A tryptophan, flanked by other hydrophobic residues and by charged side chains, marks the site studied here on a P27 family phage terminase small subunit from Eubacteriales. All structures and binding changes described below were predicted by computation, and none was observed experimentally.

Target sequence: MIMKKAAWKKKIKNDCVQAGTYAEWCDSIIDTLAAILEKRDAAETQYIQLKSLPIIIHTNKAGAANPTKNPALVMWNDLNTSALAYWRDLGLTPSAFRKLTGDAPKKERISGLAAALKSLES

Starting minibinder: SDDEVVLTLDGEEITRRELREMPAFSSFAQGFTESQLRFMVEQGRLTQAEYEEMKAFVEAYRQ

A model of the two together, with the target as the first chain:
């Protein structure tokens, strides 16, 4: 299923807000990531249309066969790599979130009231 | 079930319910398939340890 750029932007921005890391400087990063994901999904569709073959044989005018990388696969892989880098920059992977926030393990966040009460003890 | 442990993160066991309640990984979890992540390992763009963590997130959100 191919999600449009606008749908990606909404989902990514909502994730940033829920993480507590959203700021106005994120807007351009969110927009770029959403565009990458829309293009990545289009490249995947084209790869499928090319029979999901990682190598395409091009036969020239003289009859010589030249194996080449499938351009749709190359583009798909490059866009996946870029998308992951942008998710990391936004703190939306587990390891990136921990690095960006310095936050305690997930269990502390889930038990935030208990942790807050404990931190008030002297 | 939702009480099944589906991931260990930094030595802490995490249930499916807990994973879905983590604040911000829905777009990431919906944005990749296991095969896409596996290709990134093969390309040296992702370590095996990162792959296992990310795969568990993807699987938990898709169940």
């Amino acid at each position: 299923m191919i999600m449009k750029k606008a749908a990606w932007k909404k989902k990514i921005k909502n994730d940033c807000v829920q993480a507590g890391t959203y700021a106005e400087w994120c807007d351009s990063i969110i927009d770029t990531l959403a565009a990458i994901l829309e293009k990545r999904d289009a490249a995947e569709t084209q790869y499928i249309q090319l029979k999901s073959l990682p190598i395409i044989i091009h036969t020239n005018k003289a009859g010589a066969a030249n194996p080449t990388k499938n351009p749709a696969l190359v583009m798909w892989n490059d866009l996946n790599t870029s998308a992951l880098a942008y998710w990391r920059d936004l703190g939306l992977t587990p390891s990136a979130f921990r690095k960006l926030t310095g936050d305690a393990p997930k269990k502390e966040r889930i038990s935030g009231l208990a942790a807050a009460l404990k931190s008030l003890e002297s | 079930s939702d009480d099944e442990v589906v991931l260990t993160l930094d030595g802490e066991e995490i249930t499916r319910r807990e994973l879905r309640e983590m604040p911000a990984f829905s777009s990431f979890a919906q944005g990749f398939t296991e095969s896409q992540l596996r290709f990134m390992v093969e390309q040296g763009r992702l370590t095996q340890a990162e792959y296992e963590e990310m795969k568990a997130f993807v699987e938990a959100y898709r169940q």

In the starting complex, binder helix 2 lay against target W87, helix 3 ran along target W76 to L84, and helix 4 met target R88, P94 and R98. Each round mutated the baseline, the best design up to that point. Residues belong to the binder unless assigned to the target.

## Round 1: F25L/M54Y

Loop residue F25 rested on target L92, T93, P94 and F97, and M54 in helix 4 on target L84. The pair was predicted to be neutral and was not kept. L25 retained only target L92 and F97, while Y54 added target P94, so a loss and a gain may have offset each other.

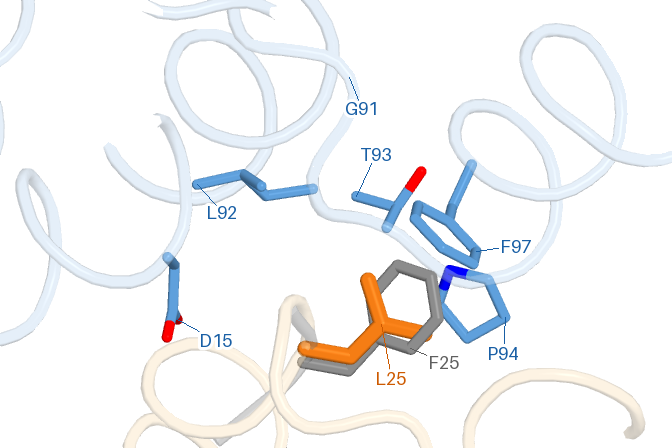
F25L near target L92, T93, P94 and F97, with the old side chain gray, the new one orange and target residues blue. Throughout, dashed lines are the polar contacts of just the one model drawn; the text follows the consensus of the predictions, so the two can differ.

## Round 2: E12R

E12, in strand 2, lay against target P105. Predicted affinity rose with arginine, and this became the baseline. R12 made no lasting target contact, although E50 gained a hydrogen bond to target S95. Any benefit was probably indirect.

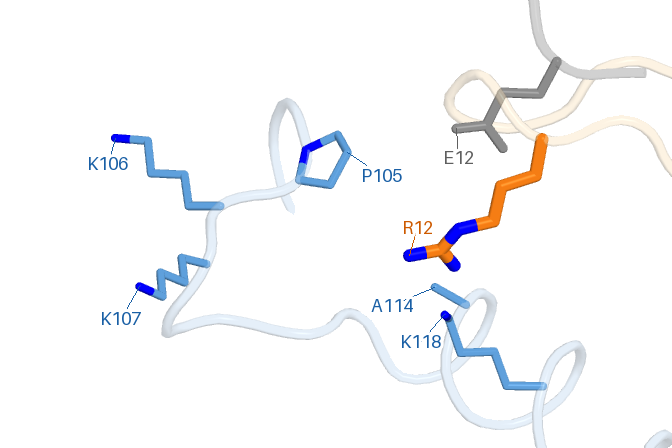
E12R with target P105, K106 and K107.

## Round 3: A24P

A24, in the loop before helix 2, touched target Q18 and A19. Proline left the modelled interaction essentially unchanged, and the baseline stood. P24 kept these contacts and added target D15, suggesting that the loop tolerated a rigid ring but gained little from it.

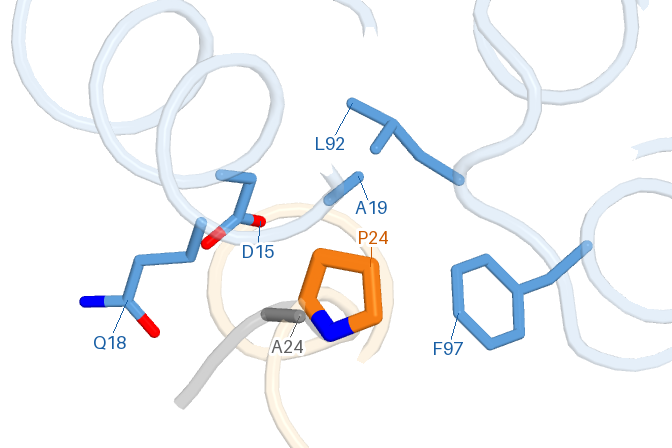
A24P with target D15, Q18 and A19.

## Round 4: F28A

F28, in helix 2, sat against target W87, T93 and P94. The alanine variant scored below the baseline and was discarded. A28 reached only target W87, and hydrogen bonds from R45 to target T81 and from E50 to target S95 disappeared. Removing the ring probably left a gap that loosened the surrounding interface.

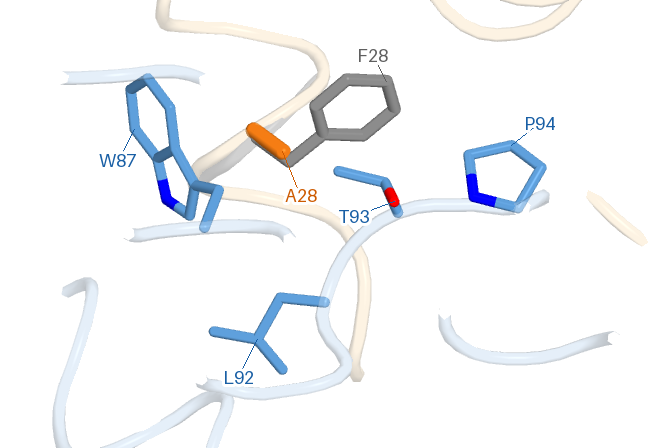
F28A with target W87, T93 and P94.

## Round 5: E50W

E50, in helix 4, formed a salt bridge with target R88 and a hydrogen bond with target S95. By the model, the mutant was far less likely to bind, and it was dropped. No reliable bound arrangement emerged. Tryptophan could not replace the carboxylate's charge pairing and may also have been too bulky.

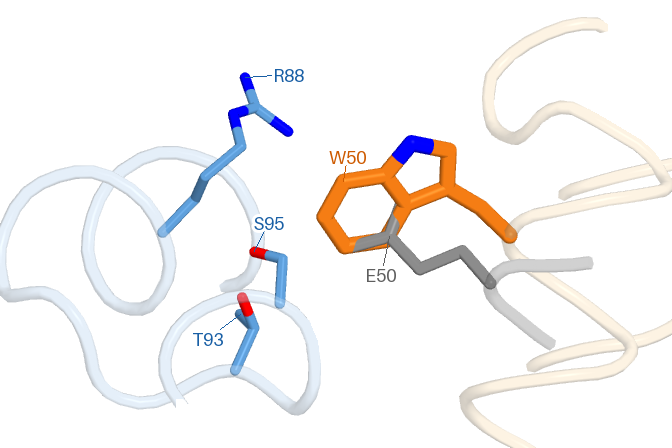
E50W with target R88, T93 and S95.

## Round 6: Q36E

Q36, in helix 3, leaned on target W76. The modelled interaction became stronger with glutamate, which was carried forward. E36 kept that contact and added a salt bridge to target R40 and hydrogen bonds to target W76 and N80. These apparently outweighed the nearby like charge of target E44. R45 also exchanged its hydrogen bond to target T81 for a backbone-mediated one to target R88.

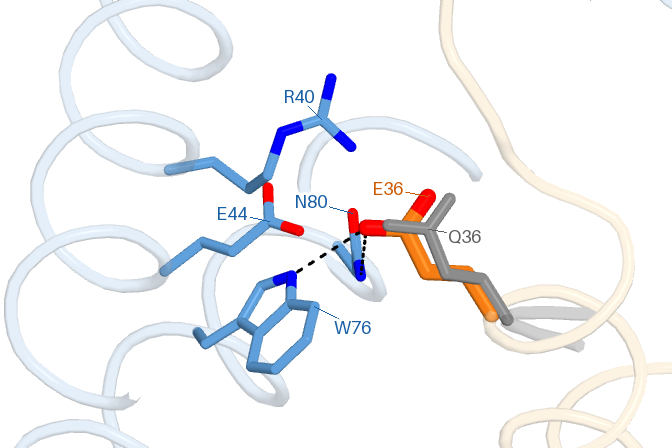
Q36E with target R40, E44, W76 and N80.

## Round 7: F32P

F32, in the loop after helix 2, covered target N80, A83, L84 and W87. Predicted affinity fell sharply, and proline was rejected. The model could not place this binder with confidence. Proline probably both emptied a hydrophobic patch and constrained the turn into helix 3.

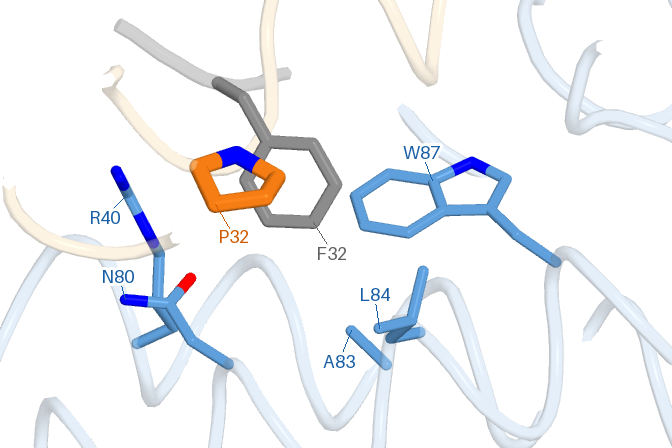
F32P with target N80, A83, L84 and W87.

## Round 8: G31N/E53N

G31, in helix 2, hydrogen-bonded through its backbone to target R40. E53, in helix 4, touched target P94 and paired with target R98. The combination was predicted to be strongly deleterious and was set aside. It yielded no dependable complex. Crowding at position 31 or loss of the salt bridge could have been responsible, but the two were not separated.

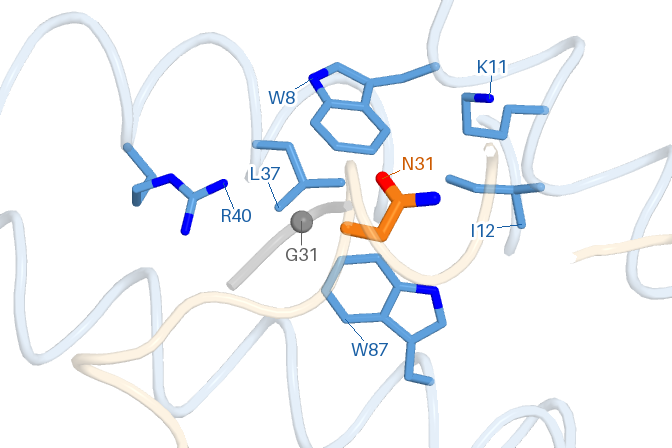
G31N, laid onto the baseline's pose, with target W8, K11, R40 and W87.

## Round 9: E36P

E36 was bonded to target R40, W76 and N80 from helix 3. With proline, the design scored below the baseline, so glutamate stayed. P36 still touched target W76 but lost the salt bridge and hydrogen bonds, and new contacts elsewhere did not compensate. This supported the inference that the carboxylate was what helped in round 6.

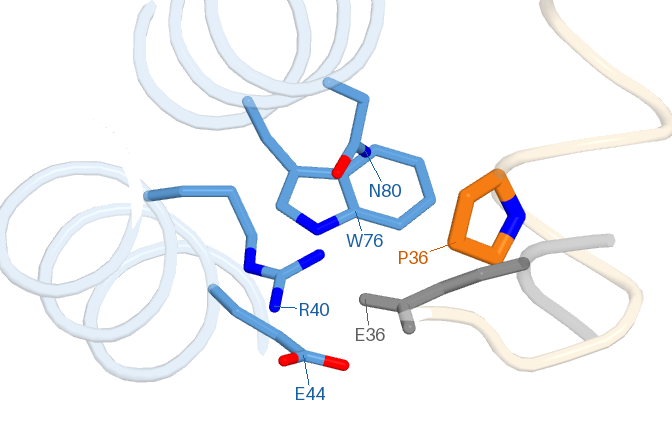
E36P with target R40, E44, W76 and N80.

## Round 10: R45F/Y51L

Loop residue R45 contacted target T81 and made a backbone hydrogen bond with target R88, whereas Y51 in helix 4 had no persistent target contact. The modelled interaction became much weaker, and neither mutation was kept. The binder's placement was uncertain. Phenylalanine may have suited this polar edge poorly, or losing Y51 may have disturbed the binder's own fold.

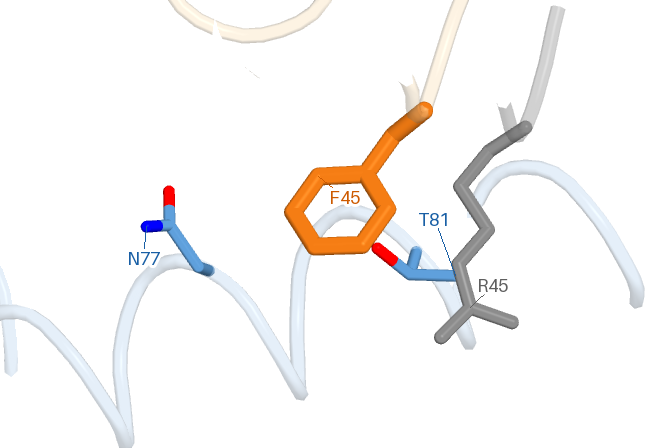
R45F with target N77 and T81.

## Round 11: E13P/V41L

Neither E13 in strand 2 nor V41 in helix 3 was in steady contact with the target. Together the mutations were predicted to be beneficial, and both entered the baseline. P13 and L41 also stayed clear of the target, so contacts did not explain the gain.

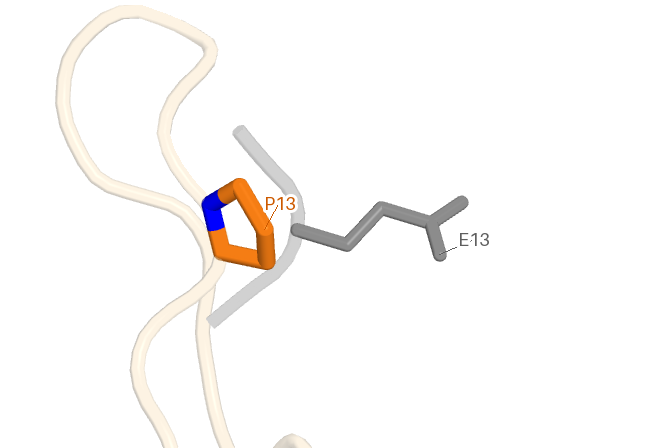
E13P, with no target residue close enough to be drawn.

## Round 12: M22V/E53K

Loop residue M22 lay against target L113 and A116, and E53 in helix 4 still met target P94 and R98. Predicted affinity fell steeply, leaving the baseline in place. No convincing complex was obtained. Lysine would bring a positive charge toward target R98, a plausible penalty consistent with round 8, although the shorter V22 could also have contributed.

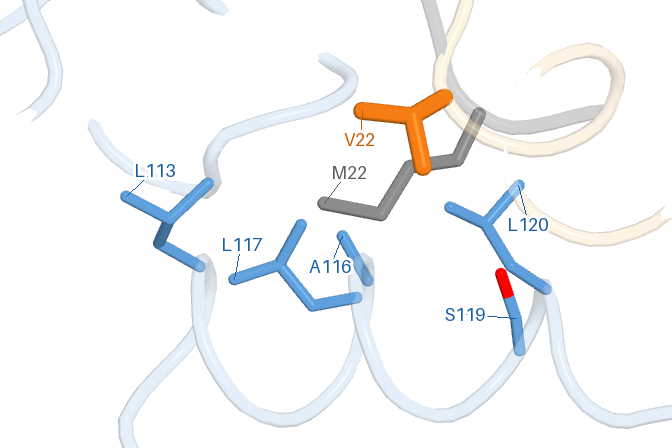
M22V, laid onto the baseline's pose, with target L113, A116 and L117.

## Round 13: F25V

F25 now contacted target L113 as well as L92, T93, P94 and F97. The valine variant scored far below the baseline and was abandoned. V25 only grazed the patch, and the hydrogen bond from E36 to target N80 was among the contacts lost elsewhere. Valine was probably too short to fill a space where leucine, alongside M54Y, had sufficed.

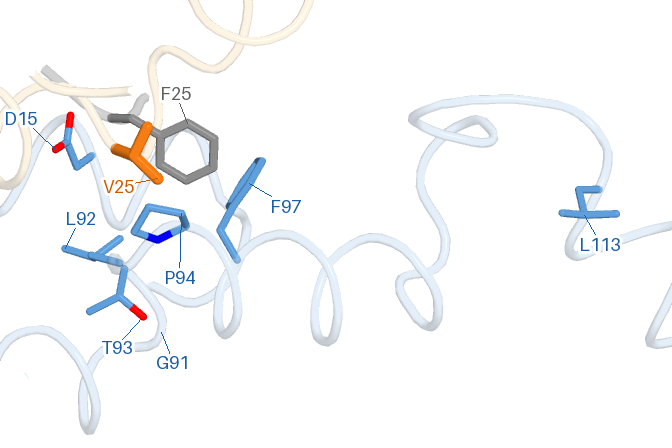
F25V with target L92, T93, P94 and F97.

## Round 14: A24K/S27M

Loop residue A24 touched target Q18 and A19. S27, in helix 2, nestled against target K11, I12 and W87, hydrogen-bonding to target D15 and W87. The model judged the double mutant much less likely to bind, and it went no further. No trustworthy pose was found. Methionine lacks the hydroxyl and would probably crowd this recess, but an effect of K24 could not be excluded.

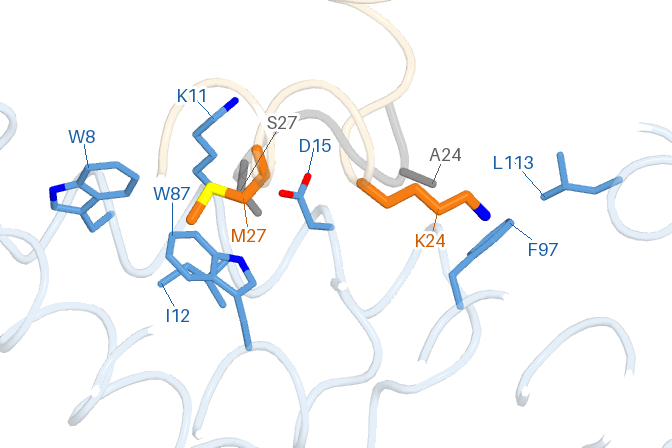
S27M and A24K with target K11, I12, D15 and W87.

## Round 15: L9F/Q43I

In the baseline, L9 in strand 1 touched target L117, and Q43 in helix 3 had no stable target contact. Predicted affinity rose, and both mutations were adopted. F9 settled against target P94, while I43 just brushed target T81. Aromatic packing on the proline ring may have helped, though neither mutation was tested alone.

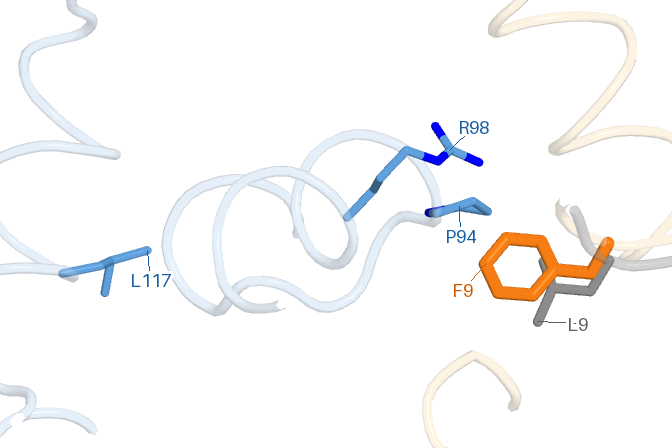
L9F with target P94, R98 and L117.

## Round 16: A24R/F25W

In the loop before helix 2, A24 touched target A19, and F25 covered target L92, T93, P94 and F97. The pair was predicted to be deleterious and was not retained. W25 kept the same partners and R24 added target F97, so the contacts did not account for the decline. Either larger side chain may have fitted less comfortably.

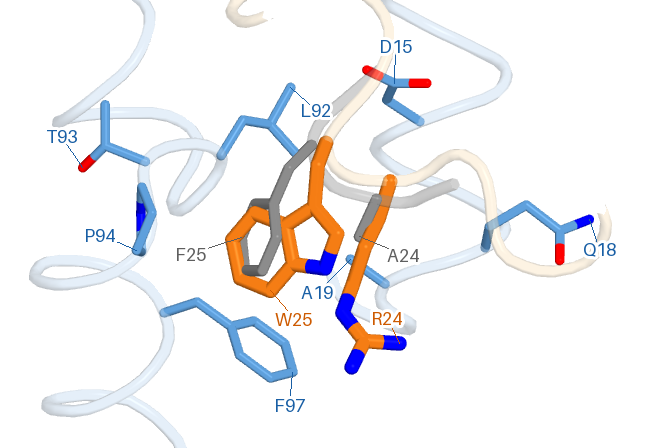
F25W and A24R with target A19, L92, T93, P94 and F97.

## What the predictions favor

The best design came from round 15 and carried L9F/E12R/E13P/Q36E/V41L/Q43I. It scored far above the starting design, with a confidently predicted interface.

Final minibinder: SDDEVVLTFDGRPITRRELREMPAFSSFAQGFTESELRFMLEIGRLTQAEYEEMKAFVEAYRQ

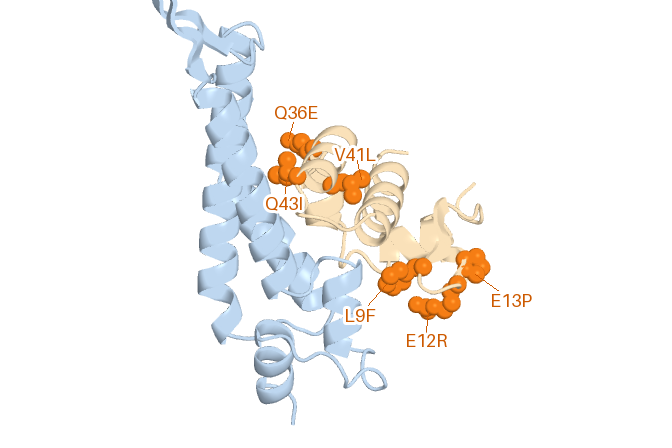
The final complex, with the target pale blue, the binder pale orange and side chains that differ from the start as orange spheres.

The predictions favored large hydrophobic side chains at the center: F25 on target L92 to P94 and F97, F28 on target W87, T93 and P94, and F32 on target L84 and W87. Around them, acidic residues met the target's arginines: E36 with R40, E50 with R88, and D10 and E53 with R98. Small residues appeared to suit the close approach of helix 2, with S27 bonded to target D15 and W87 and G31 to target R40. The evidence for S27, G31 and E53 came only from paired mutations, and D10 was never varied.

The predictions argued against markedly shrinking the central aromatics, placing proline at 32 or 36, or giving up the carboxylates at 36 and 50. More tentatively, they disfavored bulk at 27 or 31, long basic residues at 24, and removal or reversal of the charge at 53.